Biochemist: The target is a pentapeptide repeat-containing protein from Cyanobacteriota, and the binder is a 75-residue helical miniprotein.

Target: MTRNKRNRWLAIALVSTPLLIATPAQAENPDHVLQLLSTGACARCDLQGADLQGAHLIGADLRGANLQSANLQSANLEGADLEGANLTSANLTDAYATNASFIKANLTNANLTNATVFHAQTTGATLRGINLAGAETAGSNLSVGGD

Starting binder: MKEELKKLFREYLEKYEAEQVRDAAEALMFLVDYTDSLDYIRGTFERMLDLAERKGVSPDAPIVQILKEAIAIFD

Folding the sequences together gives this model.
Amino acid sequence: MTRNKRNRWLAIALVSTPLLIATPAQAENPDHVLQLLSTGACARCDLQGADLQGAHLIGADLRGANLQSANLQSANLEGADLEGANLTSANLTDAYATNASFIKANLTNANLTNATVFHAQTTGATLRGINLAGAETAGSNLSVGGD
Amino acid sequence: MKEELKKLFREYLEKYEAEQVRDAAEALMFLVDYTDSLDYIRGTFERMLDLAERKGVSPDAPIVQILKEAIAIFD
Repeated sequence: MTRNKRNRWLAIALVSTPLLIATPAQAENPDHVLQLLSTGACARCDLQGADLQGAHLIGADLRGANLQSANLQSANLEGADLEGANLTSANLTDAYATNASFIKANLTNANLTNATVFHAQTTGATLRGINLAGAETAGSNLSVGGD
Repeated sequence: MKEELKKLFREYLEKYEAEQVRDAAEALMFLVDYTDSLDYIRGTFERMLDLAERKGVSPDAPIVQILKEAIAIFD
């Protein structure tokens, strides 16, 4: 039944190989995480896979940043500028993004479960696979019903 | 300076019921305590105001008014 745990680990690694082999995950640009947290400005930074859970990113400049697969659970993004950011597969569960801009952002497969996104702007954003369960979206262009 | 900012934000919390206004005021009050860098705090207000203007938010909207008043405290 559980024949060999070593074989399960090899199978998991082979299935995930393109991502795990090609790219070192969260440690790739720790200086960019420090820059973001210390200055509030990290436009076009590489924040792929960054652990930003609960981060205070009020008014942050994240234009064009790579936030693919980043953990932004419960982060405060009030008034943040995420225009053109890559948020593919990012975890935004319980995040606070009231007044934020996602103009032209890539939100493919992003999880916004229970997020607060009042008056967020999403013009030109990619919303394929986005999860808005329980999200508060008044005044934003986020609509799951349209697709 | 920080005390004047917090007083301003607290006045907005007392004045407005709408959650989006209250959320903004609470976030801005937290920001003032987050760092001792007045440049960081002022820069944040200016970035948020610039974003609101680029989004076409009304000059009369509470979020725009609160940010303009906060920036004015820096002279």

Where is the site?

Structural biologist: Mostly on target loops, with His56, Ile58 and Gly59 beside the acidic Glu78, Asp81 and Glu83. The binder covers it with helices 2 and 3. All structures and binding outcomes here come from computation, and none from measurement.

Biochemist: What comes of mutating the binder's alanine 24 to methionine and lysine 68 to arginine?

Structural biologist: Predicted affinity rises, making this the running best. In helix 2, Ala24 only grazes the target's Glu78 and Asn99, while the longer methionine settles against Asn99. Position 68, in helix 4, has no lasting contact either way. The added packing may help, but the mutations are not separated.

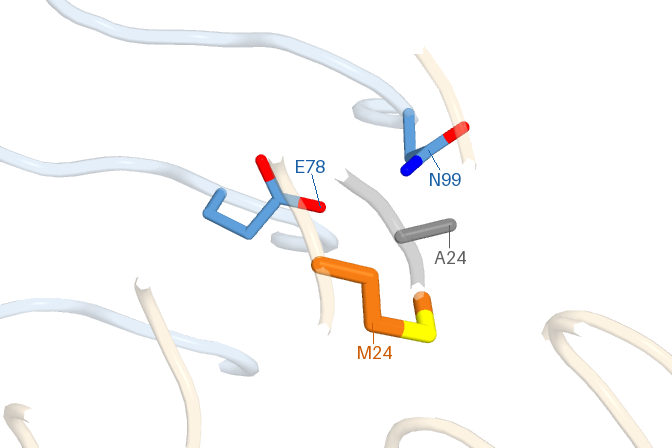
Alanine 24 to methionine near the target's Glu78 and Asn99, with the old side chain gray, the new one orange and target residues blue. Dashes in these pictures mark polar contacts in a single prediction; some don't hold up in repeat predictions, and the text doesn't count them.

Biochemist: And phenylalanine 30 to tyrosine, with threonine 44 to valine?

Structural biologist: The pair is predicted to be tolerated, with no clear change, and is not kept. Tyr30, in helix 2, still rests on the target's His56 and adds a hydrogen bond to it. Val44, in helix 3, meets the target's Ile58 as threonine does.

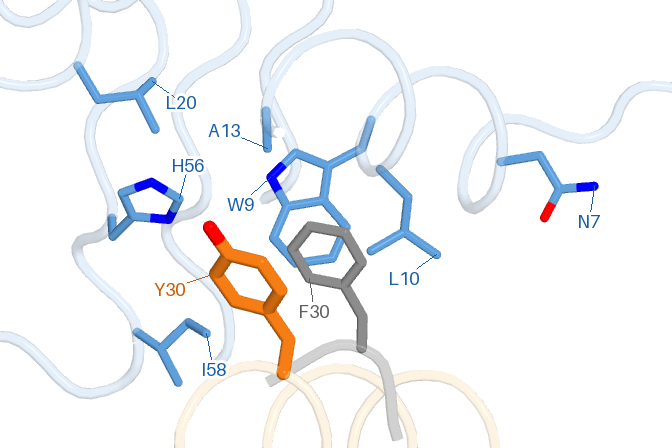
Phenylalanine 30 to tyrosine, with target residues including His56 and Ile58.

Biochemist: What about leucine 51 to arginine and lysine 55 to aspartate?

Structural biologist: That is computed to be favorable and becomes the running best. In helix 3, Arg51 retains leucine's packing on the target's Asp81 and Ser101 and adds hydrogen bonds to the backbone of Gly79 and Asn99. These may outweigh the loss of Lys55's salt bridge to the target's Glu83.

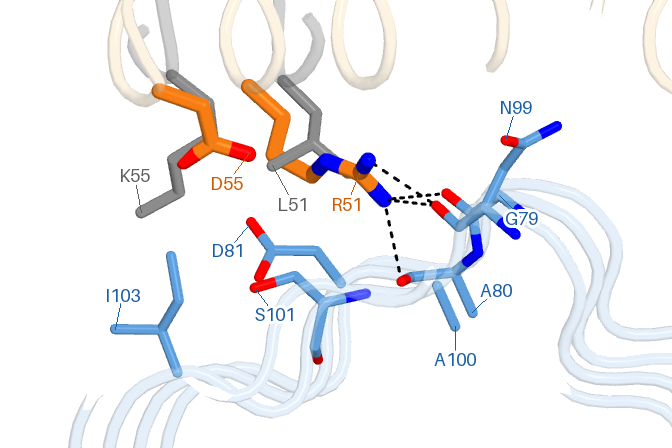
Leucine 51 to arginine and lysine 55 to aspartate, with the target's Gly79, Asp81, Asn99 and Ser101.

Biochemist: Then arginine 51 to histidine, alone?

Structural biologist: Predicted affinity falls, so arginine stays. Histidine still lies against the target's Asp81 and Ser101 but makes neither backbone hydrogen bond, probably because it is too short.

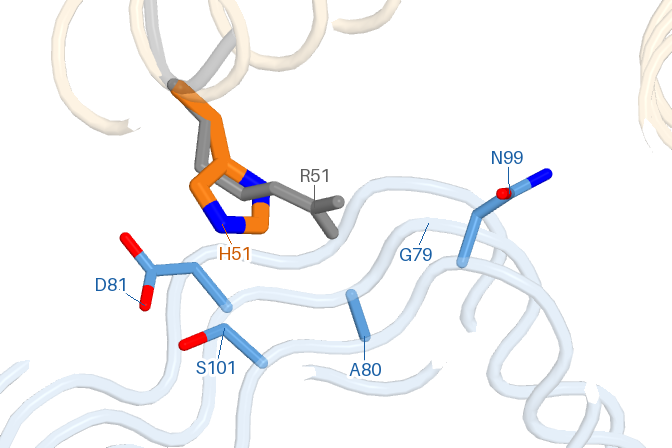
Arginine 51 to histidine near the target's Gly79, Asp81 and Asn99, with the old binder superimposed on the new pose.

Biochemist: How do tyrosine 40 to serine and arginine 47 to methionine fare?

Structural biologist: They bring a large predicted loss, with no reliable placement of the binder. In the running best, helix 3 lays Tyr40 across the target's Ser38, Thr39 and Gly40, and Arg47 hydrogen-bonds to the backbone of the latter two. Serine lacks the ring and methionine the hydrogen-bond donors, so either could be responsible.

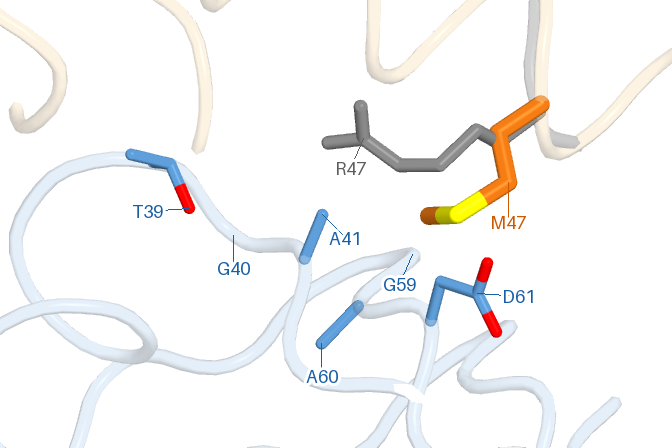
Arginine 47 to methionine near the target's Thr39, Gly40 and Asp61, with the variant overlaid on the earlier pose.

Biochemist: And aspartate 23 to arginine, with alanine 27 to lysine?

Structural biologist: This variant is expected to reduce affinity sharply, and its position on the target is uncertain. In the running best, these helix 2 residues touch the target's Thr98 and Glu78, respectively. Positive charge might seem suited to Glu78, but two long side chains may not fit.

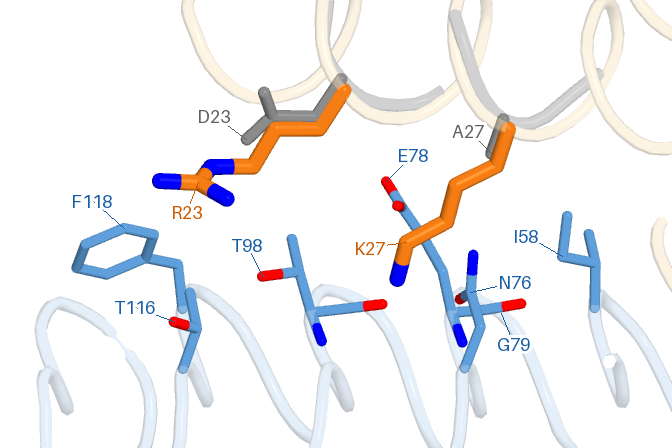
Aspartate 23 to arginine and alanine 27 to lysine near the target's Glu78 and Thr98, with the variant overlaid on the earlier pose.

Biochemist: What of methionine 48 to glutamine and arginine 51 to methionine?

Structural biologist: They are predicted to be severely damaging, leaving no trustworthy complex. Met48, in helix 3, normally covers the target's Gly59, where a polar amide may be less comfortable. Methionine at 51 cannot supply arginine's hydrogen bonds either.

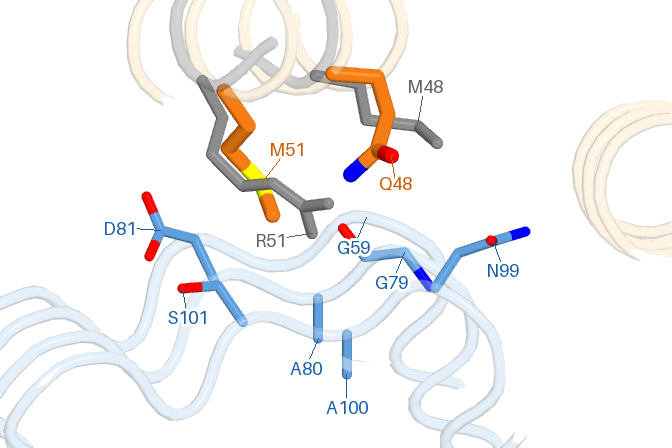
Methionine 48 to glutamine and arginine 51 to methionine near the target's Gly59, Gly79 and Asn99, with the variant overlaid on the earlier pose.

Biochemist: Leucine 31 to alanine, with arginine 47 to lysine?

Structural biologist: Predicted affinity falls steeply, and the binder finds no convincing position. Lysine keeps the charge but lacks arginine's broad hydrogen-bonding head. Leu31, in helix 2, only brushes the target's Ile58, though it may also support the binder's fold.

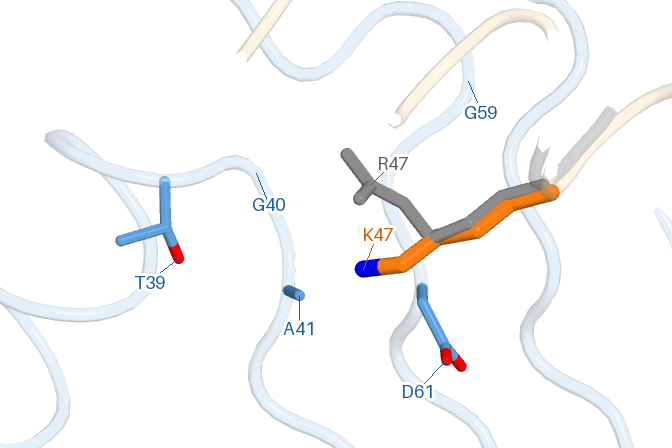
Arginine 47 to lysine near the target's Thr39, Gly40 and Asp61, with the variant overlaid on the earlier pose.

Biochemist: What happens with glutamine 20 to glutamate and alanine 27 to proline?

Structural biologist: The combination is computed to be unfavorable. Gln20, in helix 2, hydrogen-bonds to the target's Asn99, and glutamate loses that contact. Pro27 packs against the target's Ile58 and Glu78, but proline may strain the helix.

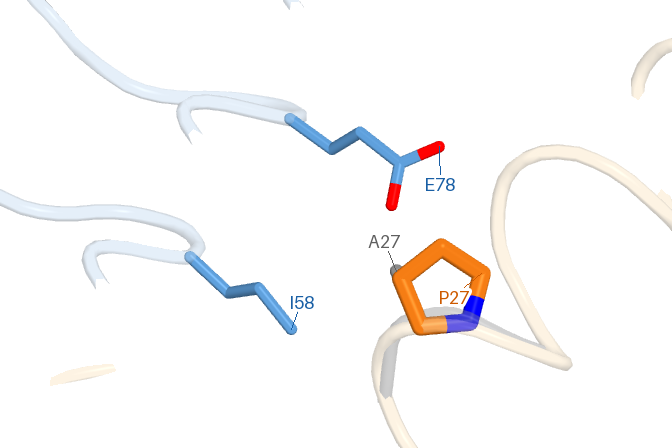
Alanine 27 to proline, with the target's Ile58 and Glu78.

Biochemist: And glutamine 20 to glutamate with alanine 27 to glycine?

Structural biologist: That is a predicted loss too. Glu20 again lacks the hydrogen bond, and Gly27, without alanine's methyl group, only skims the target's Ile58 and Glu78. Several neighboring contacts also disappear.

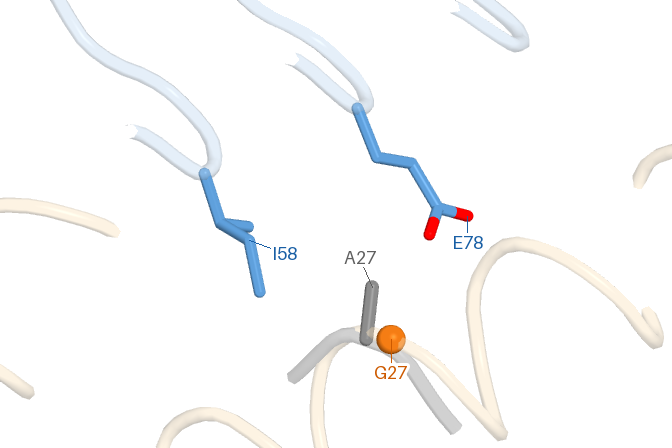
Alanine 27 to glycine, with the target's Ile58 and Glu78.

Biochemist: Glutamine 20 to glutamate with arginine 47 to glutamine?

Structural biologist: It is expected to reduce affinity. Gln47 hydrogen-bonds to the target backbone at Gly40 and Gly59, but gives up Thr39, Ala41 and the positive charge beside Asp61. Glu20 still makes no hydrogen bond, and being common to all three variants, it may explain part of each loss. The running best stands.

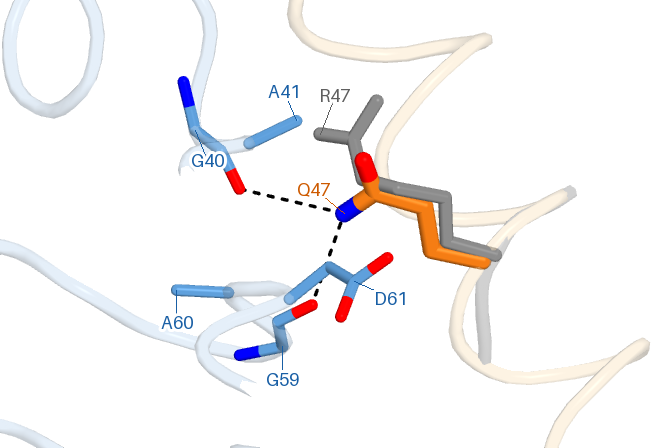
Arginine 47 to glutamine near the target's Gly40, Gly59 and Asp61, with the old binder superimposed on the new pose.

Biochemist: What does phenylalanine 30 to arginine do?

Structural biologist: It is expected to enhance affinity and is carried forward. The binder trades ring packing on the target's His56 and Ile58 for a salt bridge with Glu78. As this mutation comes alone, it suggests that pairing with the acid is worth more here.

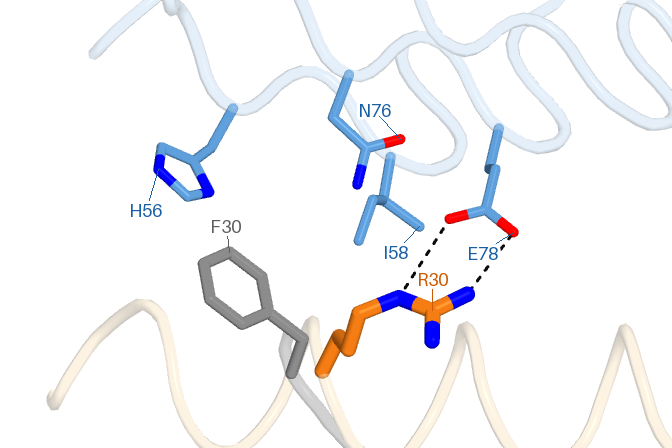
Phenylalanine 30 to arginine, with the target's His56, Ile58 and Glu78.

Biochemist: And arginine 51 to leucine, with aspartate 55 to leucine?

Structural biologist: The result is a large predicted loss. Leu55 packs against the target's Gln121, and Leu51 against Asp81 and Ser101, but arginine's hydrogen bonds to Gly79, Asn99 and Gln121 vanish. As with histidine, packing alone seems a poor substitute.

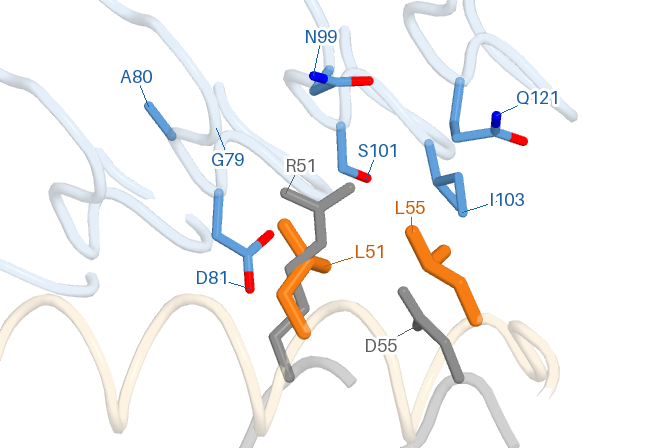
Arginine 51 and aspartate 55 each to leucine, with the target's Gly79, Asp81, Asn99 and Gln121.

Biochemist: How about glutamate 19 to tyrosine and arginine 30 to tyrosine?

Structural biologist: Predicted affinity falls. In helix 2, Tyr19 gains packing on the target's Phe118 and His119 and a hydrogen bond to His119, where glutamate hardly reaches. Tyr30 returns to the target's His56 and Ile58, giving up the Glu78 salt bridge, which is the likelier cause.

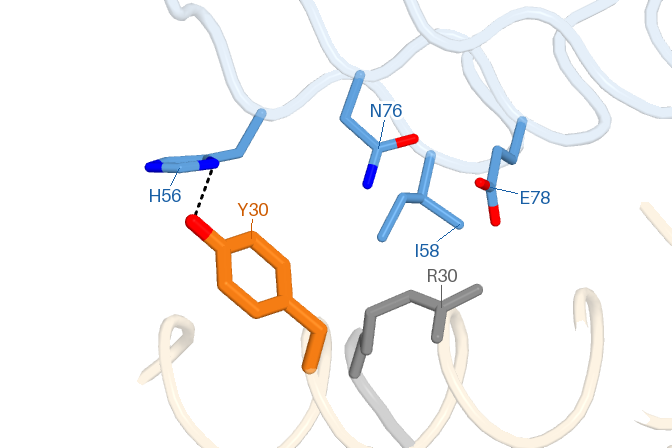
Arginine 30 to tyrosine, with the target's His56, Ile58 and Glu78.

Biochemist: Aspartate 23 to serine, with tyrosine 40 to histidine?

Structural biologist: This is computed to be neutral, so the running best is unchanged. Position 23 touches the target only lightly either way. His40 covers the target's Ser38 to Gly40 as tyrosine does, replacing a hydrogen bond to the His56 backbone with bonds to the Ser38 and Gly40 backbone. Either ring appears to serve.

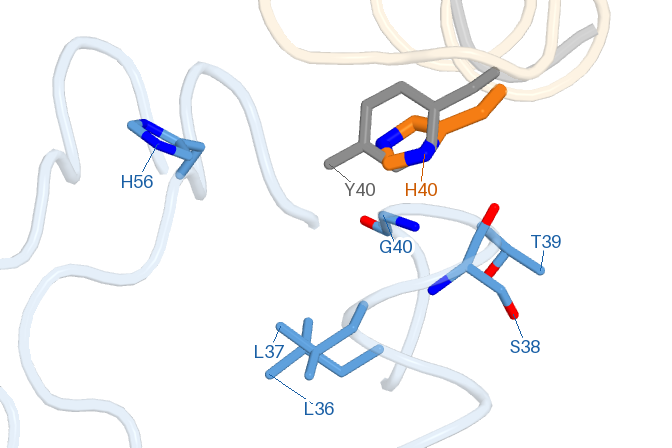
Tyrosine 40 to histidine, with the target's Ser38, Thr39, Gly40 and His56.

Biochemist: And alanine 18 to aspartate, with alanine 52 to tyrosine?

Structural biologist: The pair is predicted to be advantageous and becomes the running best. Neither alanine has a lasting target contact, nor does Asp18 in its loop, and Tyr52 in helix 3 just grazes the target's Asn99. The binder's Gln20 regains contacts with Asn99 and His119, but the new side chains' own contacts do not explain the gain.

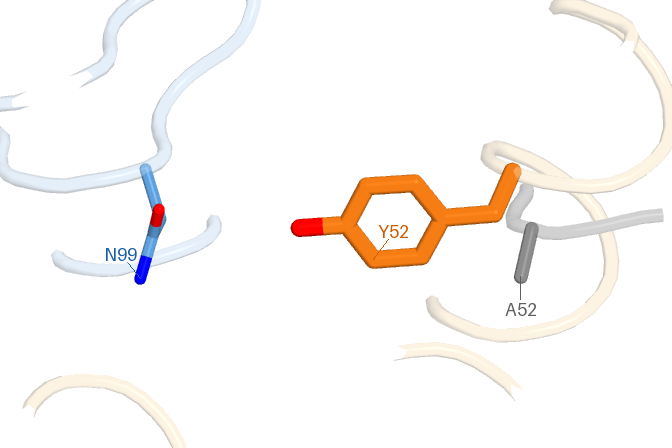
Alanine 52 to tyrosine, with the target's Asn99.

Biochemist: Which design is best overall?

Structural biologist: That one, with a large predicted gain over the start and a confidently modelled interface. It carries Asp18, Met24, Arg30, Arg51, Tyr52, Asp55 and Arg68.

Final binder: MKEELKKLFREYLEKYEDEQVRDMAEALMRLVDYTDSLDYIRGTFERMLDRYERDGVSPDAPIVQILREAIAIFD

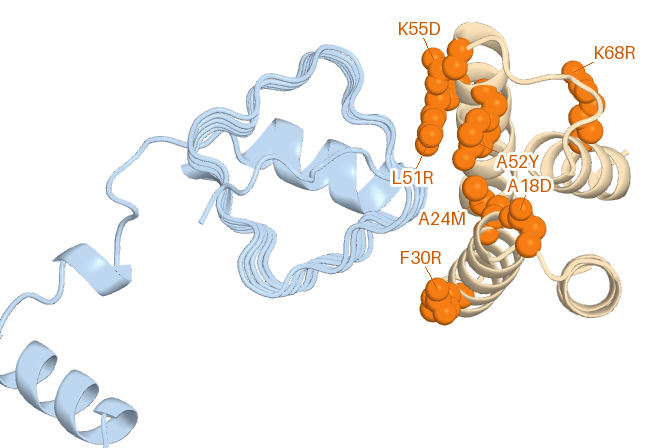
The final complex, with the target pale blue, the binder pale orange and side chains that differ from the start as orange spheres.

Biochemist: So what does this target want from a binder?

Structural biologist: The predictions favor arginines that meet its acids and exposed backbone. Single mutations support Arg30, paired with the target's Glu78, and Arg51, bonded to the backbone of Gly79 and Asn99. Paired mutations suggest keeping Arg47 by the target's Thr39 and Asp61. Arg54, never varied, forms salt bridges with the target's Asp81 and Glu83.

With less certainty, they favor a ring at binder position 40, methionine at 24 and 48, leucine at 31, alanine at 27 and glutamine at 20. They argue against glutamate at 20, lysine, proline or glycine at 27, and exchanging the arginines at 30, 47 or 51 for side chains that offer less reach or hydrogen bonding.